Side-chain changes in a minibinder against a Protofrankia protein

The target was the tetracyclin repressor-like C-terminal domain-containing protein from Protofrankia.

Target sequence: MQHFGSKEALFQAASAIDFDLAGCLPGPPDELGGRVLSYLLQQLDKQPDAMLATLRSMLTHEQAAEAVRYAFLDDGAVKIAGALDGDEAALRSGLICTLLVGLIVTRHLLKIDEVEQASPERLIALLEPCLLPLLRGDNTPAAVGSG

Starting binder sequence: GISAFTFLFAAAAIASGEVEHEEYAEGLAEYIADFLEKNGHPDAAKKFKEKFEEAEKDKFEKLIKLVLDPEFAPVLAKNPVIRFLQSIAEDALN

Every structure and binding outcome here was a computed prediction, not a measurement.

(1) The first mutant changed binder alanine 12 to serine and glutamate 20 to aspartate. Ala12, in helix 1, had grazed target Ala50 and Thr54, while loop residue Glu20 had rested on target Leu10. The changes were predicted to make a tighter binder than the starting design and were carried forward. Ser12 lay against target Thr54 and hydrogen-bonded to it, whereas Asp20 made no lasting contact. The small hydroxyl probably suited the neighbouring threonine, although neither change was tested alone.

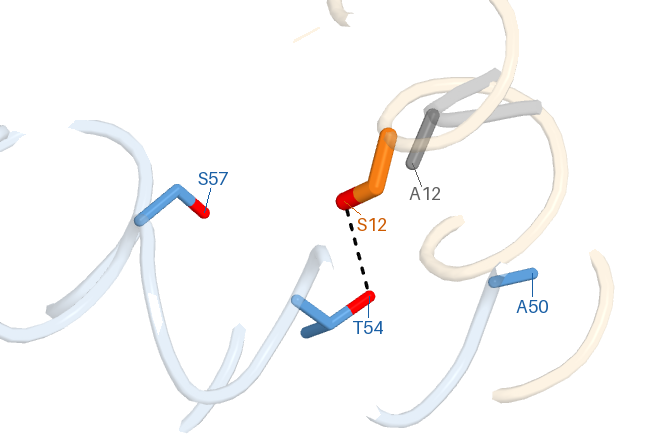
Alanine 12 to serine, with the old side chain gray, the new one orange, and target Ala50, Thr54 and Ser57 blue. These views use one predicted model apiece and draw its polar contacts as dashes; the text counts only contacts that most of the models share.

(2) Binder leucine 8 was changed to tyrosine and glutamate 23 to tryptophan. Leu8, in helix 1, had nestled against target Thr54, Ala67 and Val68; Glu23, in helix 2, had brushed target Leu10. So altered, the binder was expected to bind far less strongly than the best design so far. It could not be placed reliably on the target, but tyrosine may have been too large and polar for the mostly nonpolar site.

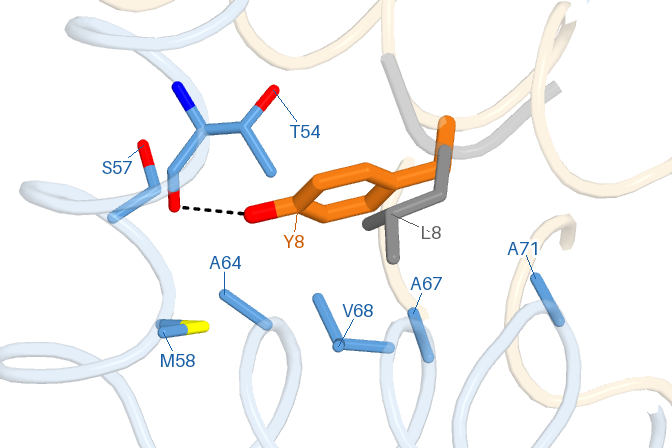
Leucine 8 to tyrosine, near target Thr54, Ala67 and Val68.

(3) This mutant changed alanine 4 to threonine, glutamate 22 to aspartate, aspartate 58 to glycine and phenylalanine 84 to tyrosine. Ala4, in helix 1, had touched target Tyr70 and Ala71, its backbone hydrogen-bonding to target Asp75. Phe84, in helix 6, had covered target Gln63, Ala64 and Ala67; the other two lacked stable contacts. With these changes installed, the binder was modelled as superior and became the best design so far. Thr4 kept the old contacts, leaned on target Asp75 and added a hydrogen bond to target Asp74, while Tyr84 retained its predecessor's partners. Binder Phe5 and Ser12 also reached target Gly76 and Ala53, respectively. The new hydrogen bond was a plausible, though unisolated, cause.

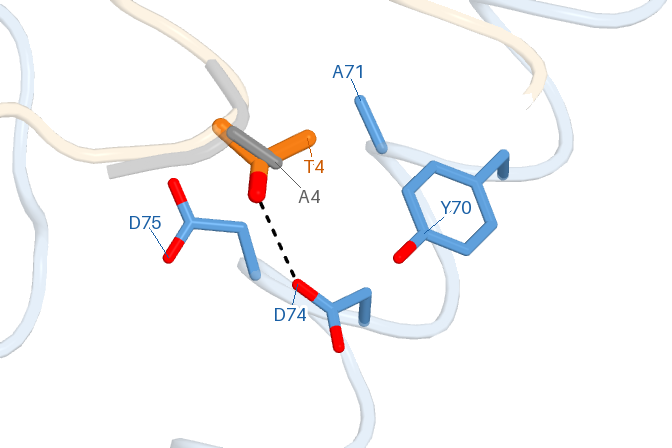
Alanine 4 to threonine, beside target Tyr70, Ala71, Asp74 and Asp75.

(4) Binder threonine 6 was changed to lysine, tyrosine 31 to tryptophan, and both valine 81 and tyrosine 84 to arginine. Thr6, in helix 1, had hydrogen-bonded to target Asp18 and the Phe19 backbone, and Tyr31, in helix 2, had skimmed target Tyr70. In helix 6, Val81 had met target Ala67 and Tyr70, and Tyr84 target Gln63, Ala64 and Ala67. Carrying these changes, the binder was predicted to attach far less firmly than the best design so far. No dependable bound arrangement emerged; long, charged side chains may have been poor substitutes at closely fitted positions.

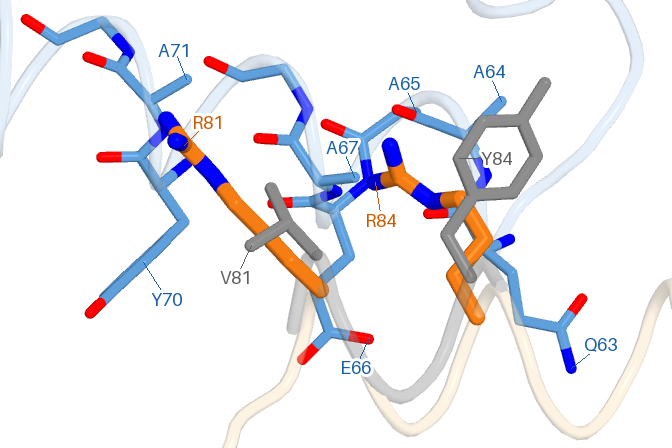
Valine 81 and tyrosine 84 to arginine, overlaid on the earlier design's pose near target Gln63, Ala64, Ala67 and Tyr70.

(5) The next mutant changed serine 3 to arginine and proline 80 to valine. Ser3, in a loop, had touched target Asp20 and hydrogen-bonded to target Asp75 and the Phe19 backbone. Pro80, in helix 6, had lain against target Glu66 and Tyr70. Relative to the best design so far, the pair made a much looser binder in the prediction. Arg3 traded both hydrogen bonds for a salt bridge with target Asp20 and approached the like-charged target Lys79, probably a poor exchange. Binder Arg83 gained a salt bridge with target Glu66, but binder Asn79 and Ser87 lost target Tyr70 and Gln63, respectively.

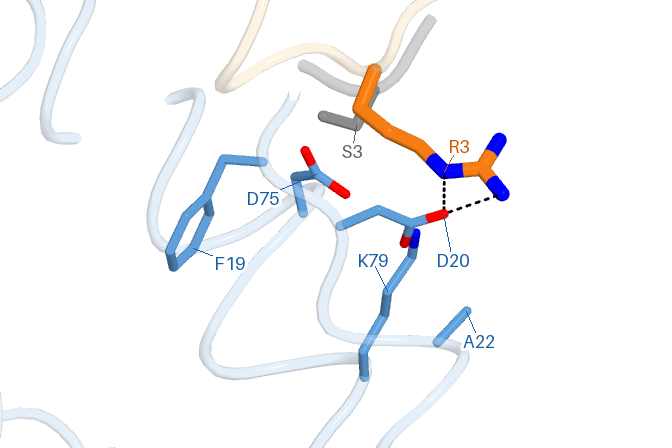
Serine 3 to arginine, with target Phe19, Asp20, Asp75 and Lys79.

(6) Binder alanine 13 was changed to lysine and glutamate 18 to arginine. Ala13, in helix 1, had lightly touched target Ile17 and Ala50, and loop residue Glu18 had sat near the similarly charged target Asp49. Thus modified, the binder was expected to bind about as strongly as the best design so far, which was retained. Lys13 settled against target Ile17 and Ala50, while Arg18 found no regular partner. Removing the apparent repulsion brought no net benefit, suggesting that these positions were peripheral.

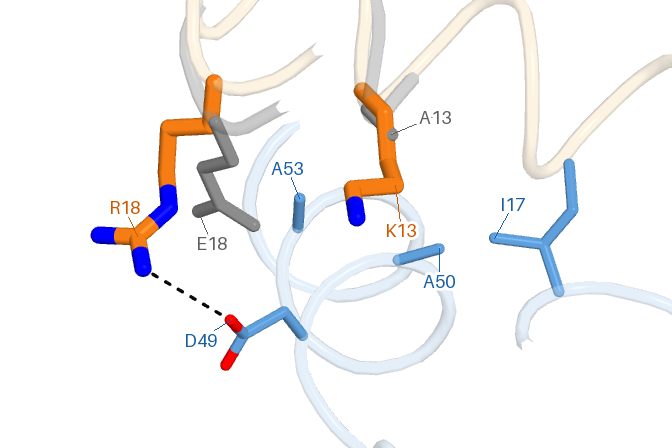
Alanine 13 to lysine and glutamate 18 to arginine, near target Ile17, Asp49 and Ala50.

(7) This mutant changed leucine 8 to arginine and glutamate 26 to glutamine. Leu8 had occupied the patch formed by target Thr54, Ala67 and Val68; Glu26, in helix 2, had no persistent contact. With both installed, the binder was computed to be far inferior to the best design so far. Its placement was uncertain, but burying a charge in leucine's nonpolar site was the likelier problem.

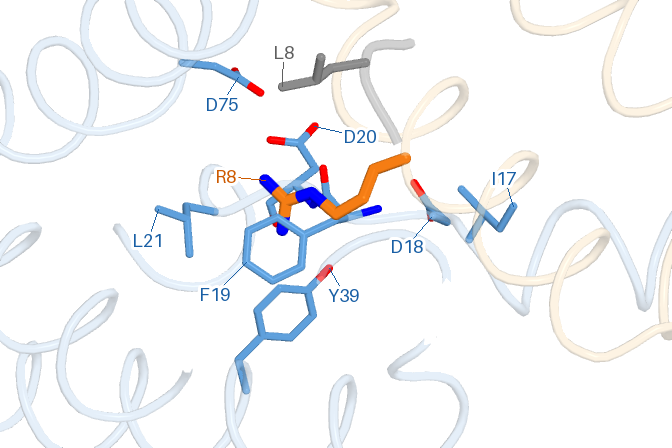
Leucine 8 to arginine, overlaid on the earlier design's pose, with target Ile17, Phe19, Asp20 and Asp75.

(8) Binder leucine 8 was changed to methionine, phenylalanine 9 to serine, alanine 13 to valine and aspartate 22 to serine. Along helix 1, Leu8 had met target Thr54, Ala67 and Val68; Phe9 had covered target Phe19, Ala50, Met51 and Thr54; and Ala13 had grazed target Ile17 and Ala50. Asp22 had no stable partner. Bearing these changes, the binder was predicted to attach less firmly than the best design so far. Met8 added target Ala71 and Val13 rested on target Ala50, but Ser9 reached only target Ile17. Losing the aromatic ring probably outweighed those gains.

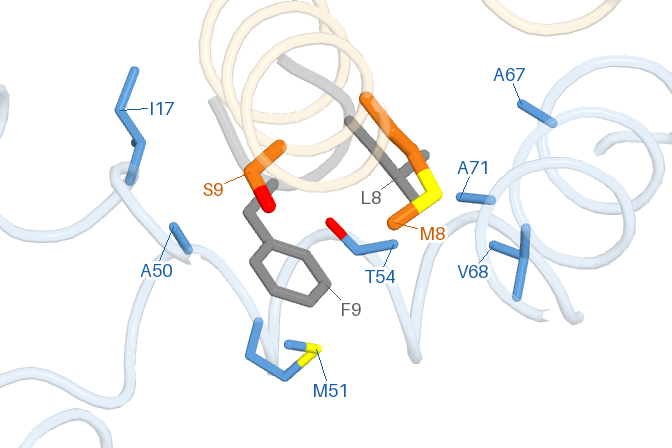
Leucine 8 to methionine and phenylalanine 9 to serine, with target Ile17, Met51, Thr54 and Ala71.

(9) Another mutant combined phenylalanine 5 to tyrosine, leucine 8 to methionine, alanine 10 to asparagine and tyrosine 24 to lysine. Phe5, in helix 1, had sat among target Phe19, Ala71, Phe72, Asp75 and Gly76, and Leu8 on its usual patch. Target Ile17 had met binder Tyr24, in helix 2, and more faintly binder Ala10. The combination gave a looser predicted binder than the best design so far. The binder shifted, Tyr5 lost target Phe72, and Thr6 no longer lay against target Asp18. Met8 added target Ala71, Asn10 hydrogen-bonded to the target Ile17 backbone, and Lys24 moved to target Ala16. A hydroxyl may have fitted poorly at position 5, although Met8 was common to this and the preceding mutant.

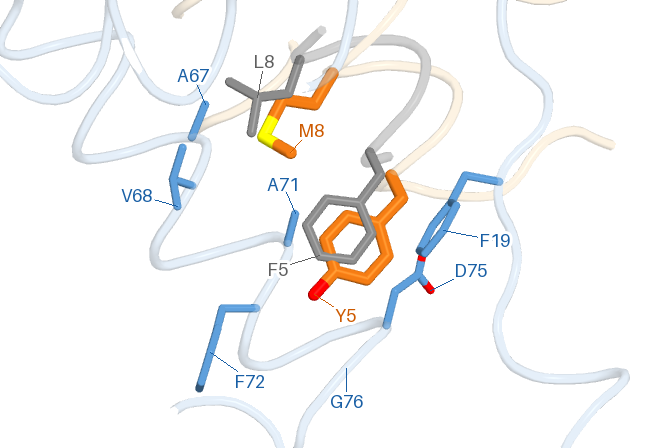
Phenylalanine 5 to tyrosine and leucine 8 to methionine, among target Phe19, Val68, Ala71 and Phe72.

(10) Binder threonine 4 and serine 12 were each changed to alanine. They had hydrogen-bonded to target Asp74 and Thr54, respectively. So changed, the binder was expected to bind much less strongly than the best design so far. Both bonds disappeared, though Ala4 kept its other contacts, and binder Phe5 lost target Gly76. At least one of these hydroxyl-bearing residues therefore appeared important.

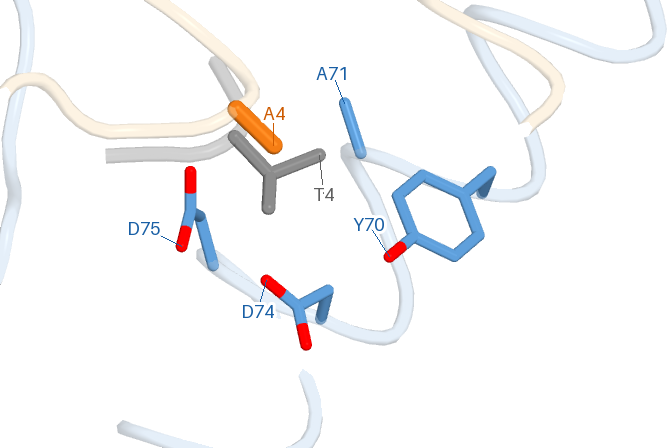
Threonine 4 to alanine, beside target Tyr70, Ala71, Asp74 and Asp75.

(11) This mutant changed phenylalanine 9 and glutamate 18 to leucine, valine 81 to phenylalanine and arginine 83 to valine. Phe9 had spanned target Phe19, Ala50, Met51 and Thr54, and Glu18 had neighboured target Asp49. In helix 6, Val81 had touched target Ala67 and Tyr70, and Arg83 had brushed target Gln63. With these installed, the binder was modelled as far inferior to the best design so far. Leu9 exchanged target Phe19 for Ile17, Leu18 met target Asp49, and Phe81 added target Ala71. The binder moved, breaking the bond from its Ser3 to target Asp75 and lifting its Thr4 off target Tyr70 and Ala71. Altered bulk at position 9 or 81 may have unseated it.

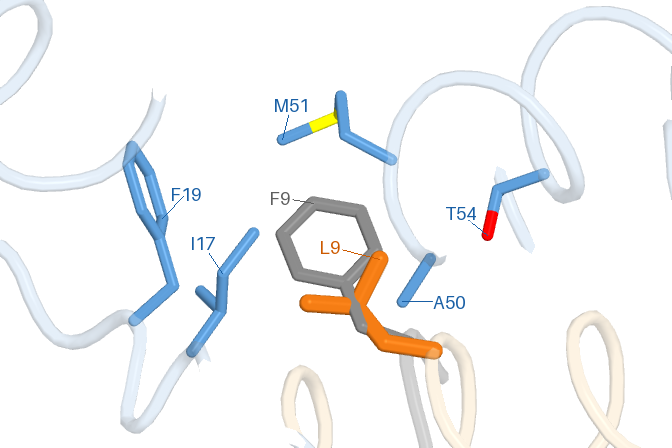
Phenylalanine 9 to leucine, with target Ile17, Phe19, Ala50, Met51 and Thr54.

(12) Binder glutamate 18, near target Asp49, was changed to glutamine, and binder tyrosine 31, which had skimmed target Tyr70, to valine. Carrying both, the binder was predicted to attach less firmly than the best design so far. Gln18 touched target Asp49 and hydrogen-bonded to the target Ala50 backbone, Val31 made no lasting contact, and binder Ser12 lost target Ala53. These mixed effects did not clearly explain the decline.

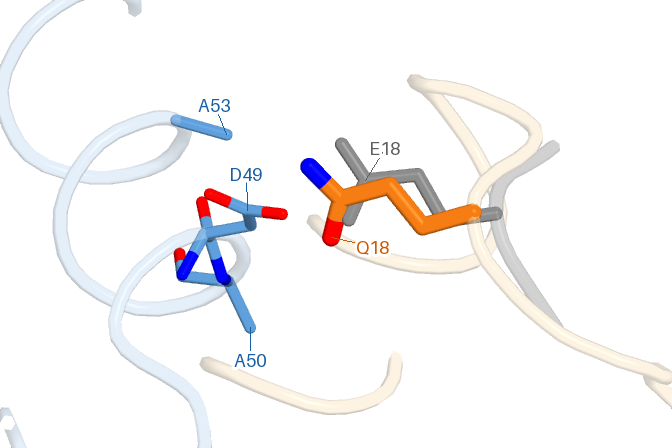
Glutamate 18 to glutamine, near target Asp49, Ala50 and Ala53.

(13) The next mutant changed leucine 8 to isoleucine and proline 80 to threonine. Leu8 had contacted target Thr54, Ala67 and Val68, and Pro80 target Glu66 and Tyr70. The changes were computed to make a much looser binder than the best design so far. Ile8 lost target Thr54, suggesting that side-chain shape mattered. Thr80 kept proline's partners, but, as in the Val80 mutant, binder Asn79 lost target Tyr70 while binder Arg83 paired with target Glu66. Proline may thus have maintained the local backbone shape.

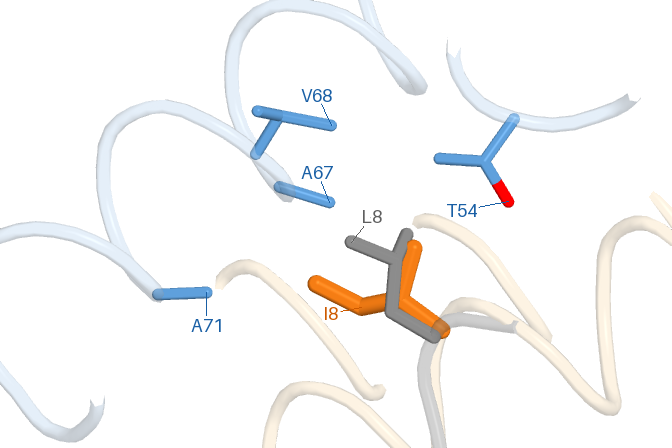
Leucine 8 to isoleucine, with target Thr54, Ala67, Val68 and Ala71.

(14) Binder phenylalanine 9 was changed to leucine and tyrosine 84 to asparagine. Phe9 had covered target Phe19, Ala50, Met51 and Thr54, and Tyr84 target Gln63, Ala64 and Ala67. Altered this way, the binder was expected to bind far less strongly than the best design so far. It shifted; Leu9 gained target Ile17 but lost target Phe19 and Ala50, and Asn84 scarcely reached target Gln63 and Ala67. The smaller side chains probably could not fill the space the rings had occupied.

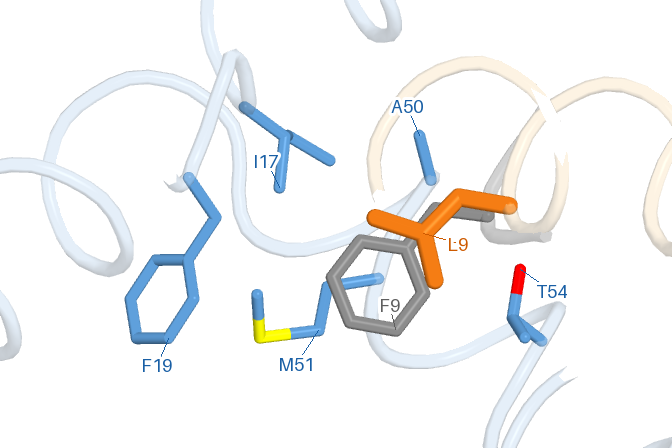
Phenylalanine 9 to leucine, near target Ile17, Phe19, Ala50, Met51 and Thr54.

(15) This mutant changed threonine 6 to serine and tyrosine 24 to glutamine. Thr6 had hydrogen-bonded to target Asp18 and the Phe19 backbone, and Tyr24 had rested on target Ile17. With both installed, the binder was predicted to be superior to the best design so far, and the changes were kept. Ser6 retained only the backbone bond, and binder Pro80 lost target Glu66. Gln24 still touched target Ile17 and added a hydrogen bond to its backbone, which may have outweighed those losses, although the changes were not separated.

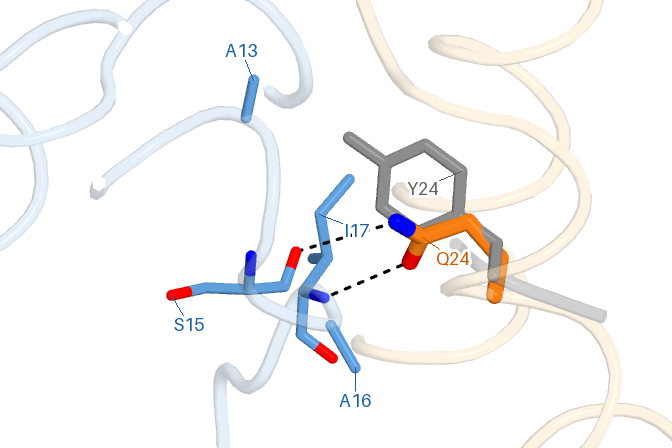
Tyrosine 24 to glutamine, beside target Ala13, Ser15, Ala16 and Ile17.

The best design overall combined the changes of mutants 1, 3 and 15 and was predicted to bind far more strongly than the starting design.

Final binder sequence: GISTFSFLFAASAIASGEVDHDEQAEGLAEYIADFLEKNGHPDAAKKFKEKFEEAEKGKFEKLIKLVLDPEFAPVLAKNPVIRYLQSIAEDALN

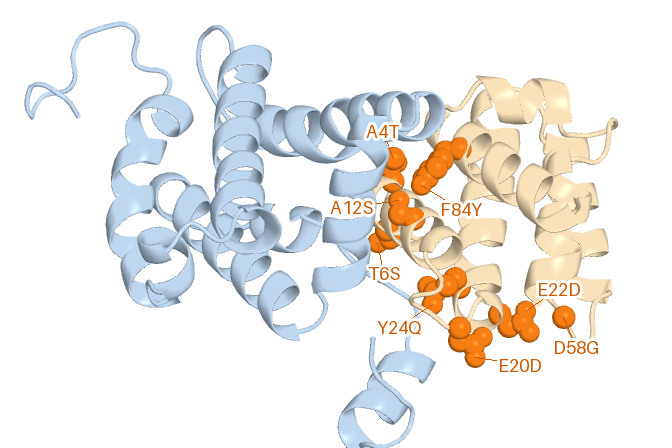
The final complex, with the target pale blue, the binder pale orange and side chains differing from the start as orange spheres.

Taken together, the predictions favored a nonpolar core on binder helix 1: Phe5 against target Phe19 and Phe72, Leu8 against target Thr54, Ala67 and Val68, and Phe9 spanning target Phe19, Ala50 and Met51. Around it they favored small hydroxyl side chains, with Ser3 bonding to target Asp75, Thr4 to target Asp74, Ser6 to the target Phe19 backbone and Ser12 to target Thr54. Binder Gln24 offered an amide to the target Ile17 backbone, while binder Pro80, a compact Val81 and an aromatic residue at 84 covered the target helix from Gln63 to Tyr70. Although changes were always tested in combination, the predictions argued against replacing binder Leu8 or Pro80, shrinking the rings at 9 and 84, removing the hydroxyls at 4 and 12 together, or placing long, positively charged side chains at 3, 6, 8, 81 or 84.